The target is the bacterial sulfur reduction protein DsrE.

Target sequence: MNPQVLFIIEGDPRASAKPAEAVRIAAGVGTWKKTDISVYLRDAGVLALSEYADEFVDEDNYTRYFPIVGGFGRPIYVQKDAALLKEVGDSPLKFEEIDDAQLAVLCAQSKYVLRF

Starting minibinder sequence: MSEESKRELLRKLRERYGKLGELFFDVIAEAAKEMPKDPEERREFERRFRAGLEELIRGDEELIDEVLRKMRE

Here is the predicted structure of the unmutated complex.
């Protein structure tokens, strides 16, 4: 059974390289098919879903790697009722809103919980 | 990969990347189990694995070389 890895992205992709780094690492680790990758976005991290990434630090990480993460067979998870979700436009990524109780279940199931 | 190589590699990855280094080690150790025995297949495996390591361990060619060396031990 593959260990589960949860990437929690809360940094603002317009101000920090951390969200881009998380996307790159999630894609790289998940491509080896020896881990089950989940990505969860909250606060300013929700903006990583935006179809327009012109202002993001390390923008190419999103165009290169986020589609790979989206292809792992799980939706991207997003903070329920995130205020910035209406700012992301028609995101090309499939995502699912989850509440704090559902997030707690994901954390409990994960061998690694990594914050960016 | 020998037990000594596992311990040494885990220690170095933790020093460099903390908890993320433990994740990298788990992935590397699992990949090492799939190392082909045929020399030509092994060279292709190592080439592809190196490319993946370069995405994870960005800019640290010496560590990448050490990972590949340890995987063979």

All structures and binding outcomes here are a model's in silico predictions, not measurements.

The first candidate carries L53Y in helix 3 of the binder, and its predicted effect is negative relative to the starting design, which remains the reference. Neither leucine nor tyrosine keeps a stable contact with the target here. Binder L56 gains a backbone hydrogen bond to target R24, so the contacts do not explain the decline.

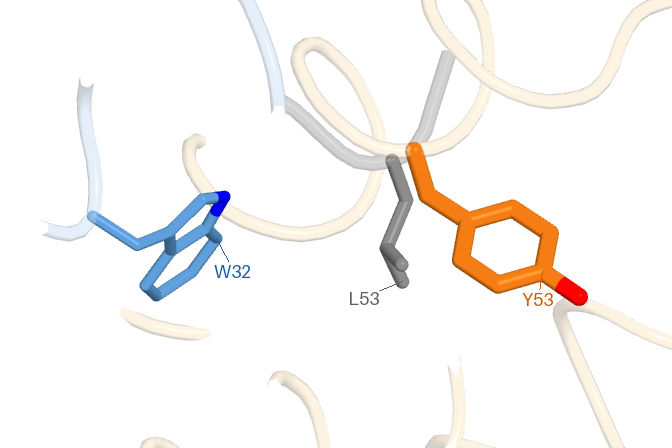
L53Y near target W32, with the old side chain in gray, the new one in orange and the target's residues in blue. Each close-up shows one of several predicted models, with close polar atoms joined by dashes; the text follows the consensus of the predictions, so the two can differ.

L56F, also in helix 3, leaves the modelled interaction about the same and is not kept. Phenylalanine lies against the same helical patch as leucine, formed by target I25, G28 and V29. This nonpolar surface appears to accept either side chain, with no new partner for the larger ring.

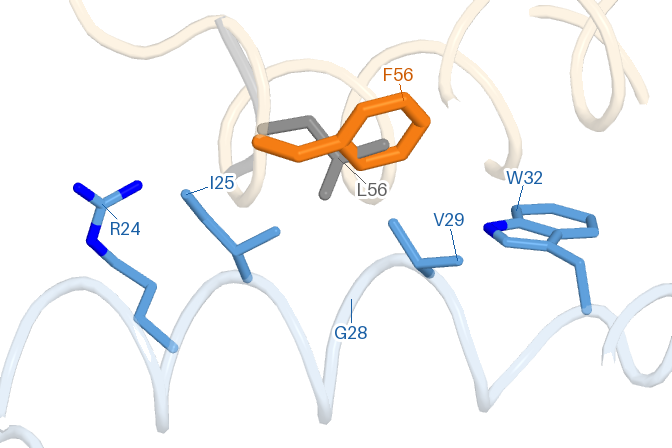
L56F with target R24, I25, G28, V29 and W32.

With E34F in binder helix 2, the modelled interaction gets weaker. The glutamate forms a salt bridge with K34 in a target loop, whereas phenylalanine only rests against that lysine. Nonpolar contact seems a poor substitute for the charge pair.

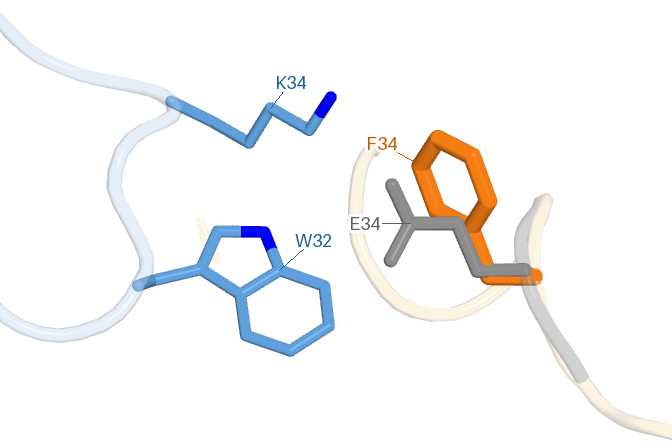
E34F beside target W32 and K34.

Placing tryptophan at the same position, E34W, also has a negative predicted effect. The salt bridge disappears, and the indole, despite its size, only grazes target K34.

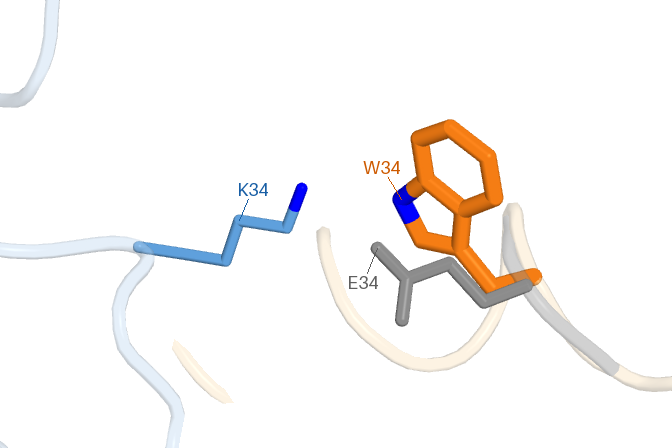
E34W beside target K34.

The next candidate, E34Y, weakens the modelled interaction as well. Tyrosine both lies against target K34 and forms a hydrogen bond with it, but it carries no charge. The three aromatic replacements together suggest that the negative charge matters, although a dislike of bulk cannot be excluded. The binder retains E34.

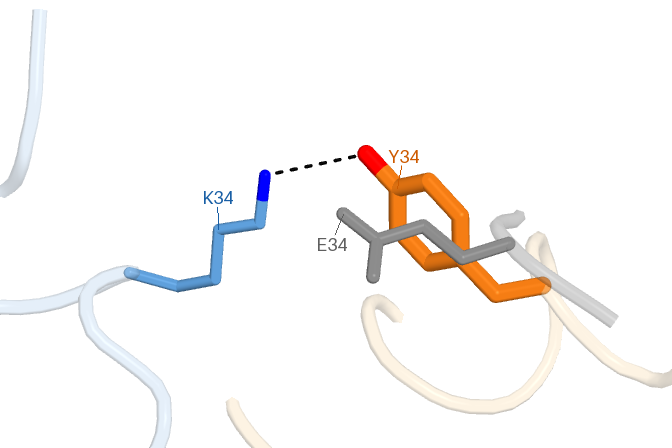
E34Y beside target K34.

For A31V in helix 2, the predicted effect is positive, and this candidate becomes the reference. Alanine has no lasting contact with the target, while valine reaches target W32 and K34. Its two extra methyl groups probably fill space beside the indole and the lysine's hydrocarbon stem, adding nonpolar contact with little extra bulk.

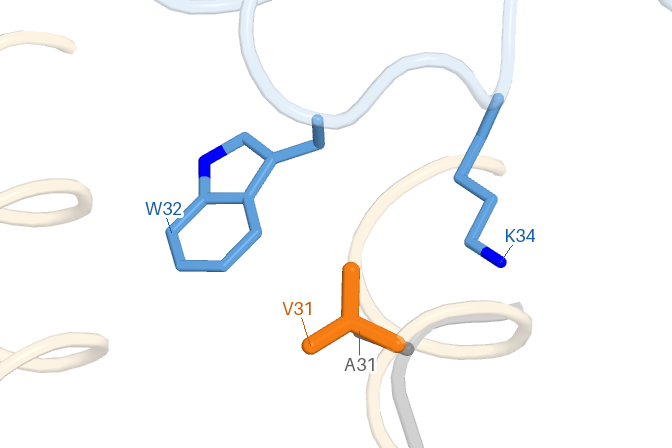
A31V with target W32 and K34.

On this background, D26E in helix 2 is neutral in the prediction and is not adopted. Both acids form a salt bridge with target K111 and a hydrogen bond to target Y112, but the longer glutamate shifts its packing from Y112 to target P3 and K111. Elsewhere, binder R48 meets target W32, and binder E22 stops resting against Y112. The preserved polar bonds may be why the rearrangement matters so little.

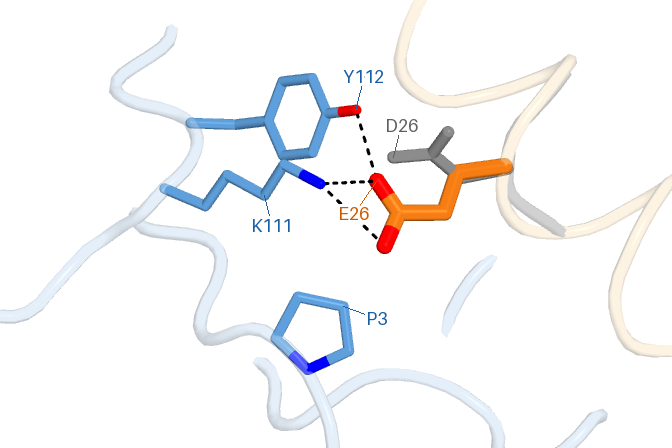
D26E among target P3, K111 and Y112.

The mutation F49Y in helix 3 makes no appreciable difference to the modelled interaction, so the reference stands. Either ring sits against target W32, and the added hydroxyl finds no partner on the target. Binder V27 loses its contact with W32 and binder R58 approaches the similarly charged target R64, without an evident net cost.

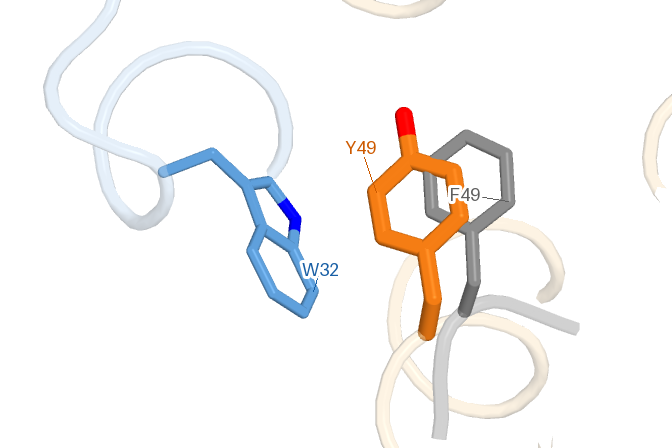
F49Y beside target W32.

F49W likewise has a neutral predicted effect and is set aside. Tryptophan meets target W32 as phenylalanine does. All three aromatic residues appear adequate here, and enlarging the ring brings no further target residue within reach.

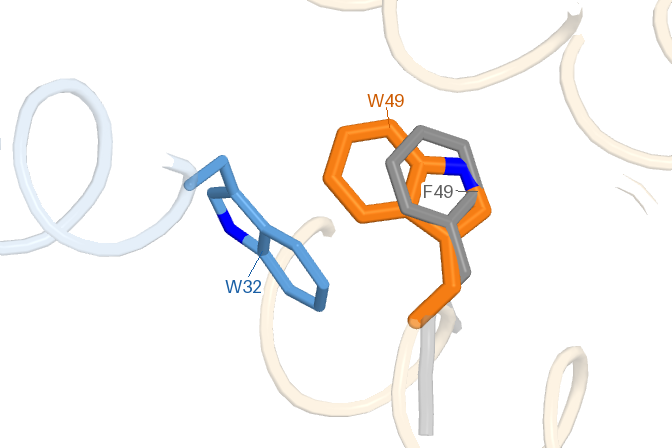
F49W beside target W32.

When helix 3 carries E55Y, the modelled interaction gets weaker. Tyrosine preserves the backbone hydrogen bond to target R24 and the packing against target Y65, and it also reaches target A27 and G28. However, the glutamate's hydrogen bond to Y65 is lost, as is the contact between binder V31 and target K34. These losses, or the removal of an acid near the target's arginines, may outweigh the broader packing. E55 stays.

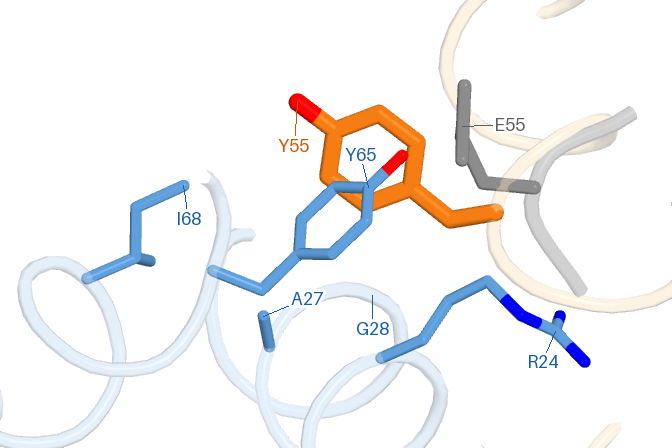
E55Y with target R24, A27, G28, Y65 and I68.

E30Y, in helix 2, has a strongly negative predicted effect. Tyrosine still lies against target K34 and adds target P3, while binder V31 loses contact with K34. These modest changes do not readily account for so large a decline. One possibility is that the glutamate helps offset the target's nearby lysines even without a salt bridge.

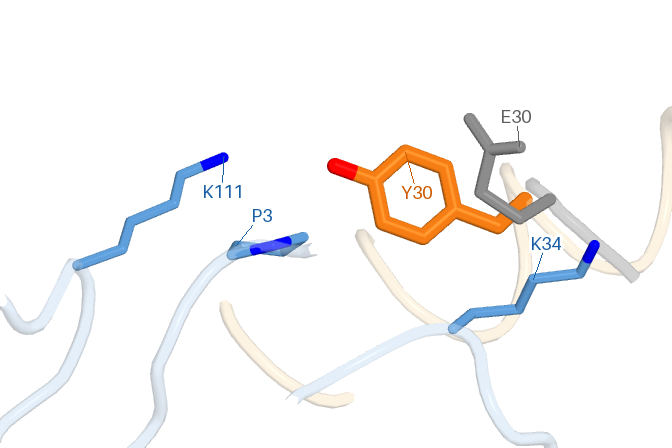
E30Y among target P3, K34 and K111.

The modelled interaction is essentially unchanged by E22L in helix 2, which is not carried forward. Leucine keeps both the packing and the backbone hydrogen bond with Y112 on a target strand, and binder K19 gains a hydrogen bond to the backbone of target V113. The charge of this particular glutamate therefore seems dispensable.

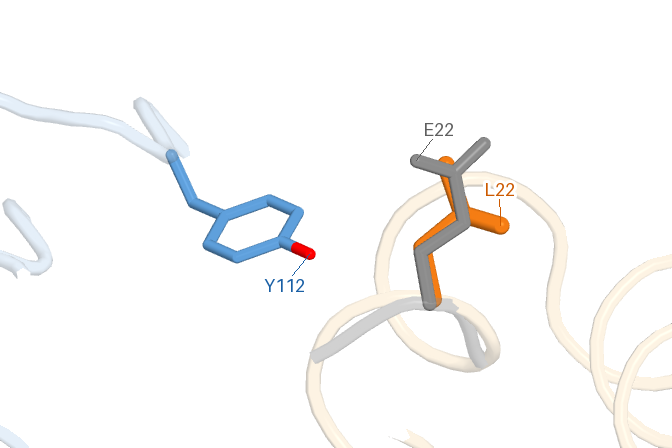
E22L beside target Y112.

Introducing L20Y in helix 2 makes the modelled interaction much weaker. Leucine rests on I25 in a target helix, whereas tyrosine lies against target L114 and F116 instead. Two other contacts disappear, those of binder K19 with target Y112 and binder V31 with target K34. The larger, more polar side chain may fit poorly at I25 and disturb how the whole binder helix is seated.

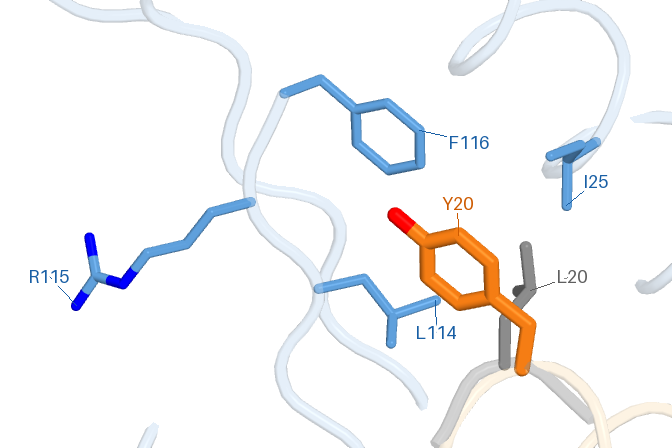
L20Y with target I25, L114, R115 and F116.

At the neighbouring position, K19M gives no clear predicted change, and the reference keeps its lysine. Methionine maintains the contact with target Y112 and extends to target L114, which binder L20 now touches too. A long, flexible side chain appears sufficient here, whether charged or not.

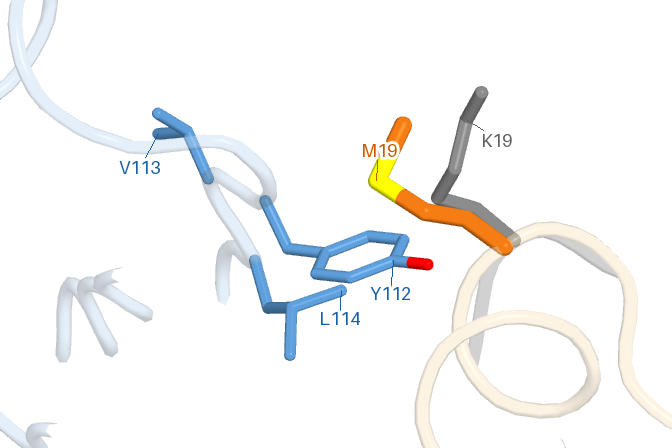
K19M alongside target Y112, V113 and L114.

The predicted effect of D26R in helix 2 is negative. Aspartate pairs with target K111 and engages target Y112 through both a hydrogen bond and packing. Arginine gives up all of these, touches target P3 and brings a positive charge close to K111. Binder E22 also loses its backbone hydrogen bond and packing with Y112. Since glutamate is tolerated at position 26, the site seems to favor an acid of either length.

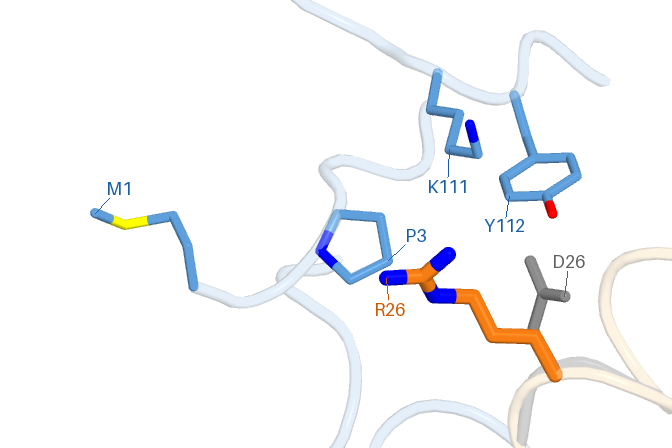
D26R with target M1, P3, K111 and Y112.

With I57M, in the binder loop after helix 3, the modelled interaction gets stronger, and the candidate becomes the reference. Neither isoleucine nor methionine makes a persistent contact with the target, so the contacts offer no explanation. An indirect effect on the binder's own packing is conceivable.

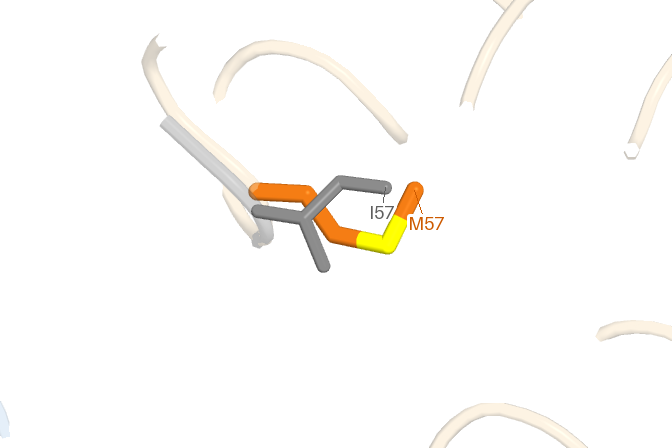
I57M, with no target residue close enough to be drawn.

The best design overall combines A31V and I57M. Its modelled interaction is much stronger than that of the starting design, and its interface is predicted with confidence.

Final sequence: MSEESKRELLRKLRERYGKLGELFFDVIAEVAKEMPKDPEERREFERRFRAGLEELMRGDEELIDEVLRKMRE

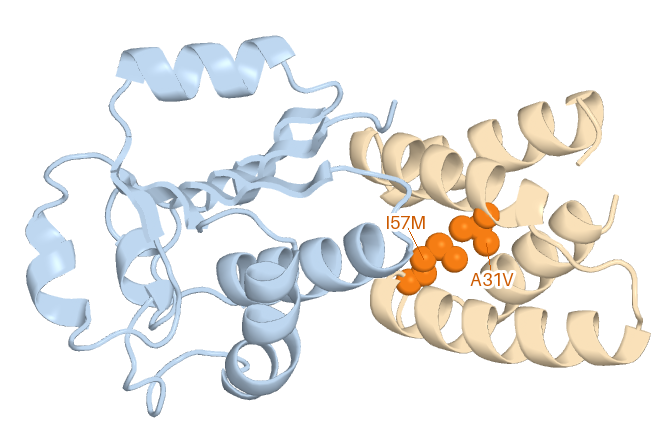
The final complex, with the target in pale blue, the binder in pale orange and the side chains changed by A31V and I57M as orange spheres.

Against DsrE, the predictions favor a nonpolar core flanked by well-placed acids. Binder L20, L23, F24 and L56 cover the surface around target I25 and V29, while binder V27, V31, R48 and F49 gather around target W32. Leucine is much preferred to tyrosine at binder position 20, valine to alanine more moderately at 31, and methionine to isoleucine at 57, outside the direct contacts. Position 49 accepts any of the three aromatic residues, 56 takes leucine or phenylalanine, and 19 and 22 tolerate methionine and leucine respectively.

Around this core, the predictions favor aspartate or glutamate at binder position 26, facing target K111 and Y112. They also favor glutamates at 30 and 34, beside target K34, and at 55, which in the final design bonds with target R64 and Y65. The changes to avoid are a positive charge at binder position 26 and bulky aromatic replacements at 20, 30, 34, 53 or 55, even where the ring touches more of the target.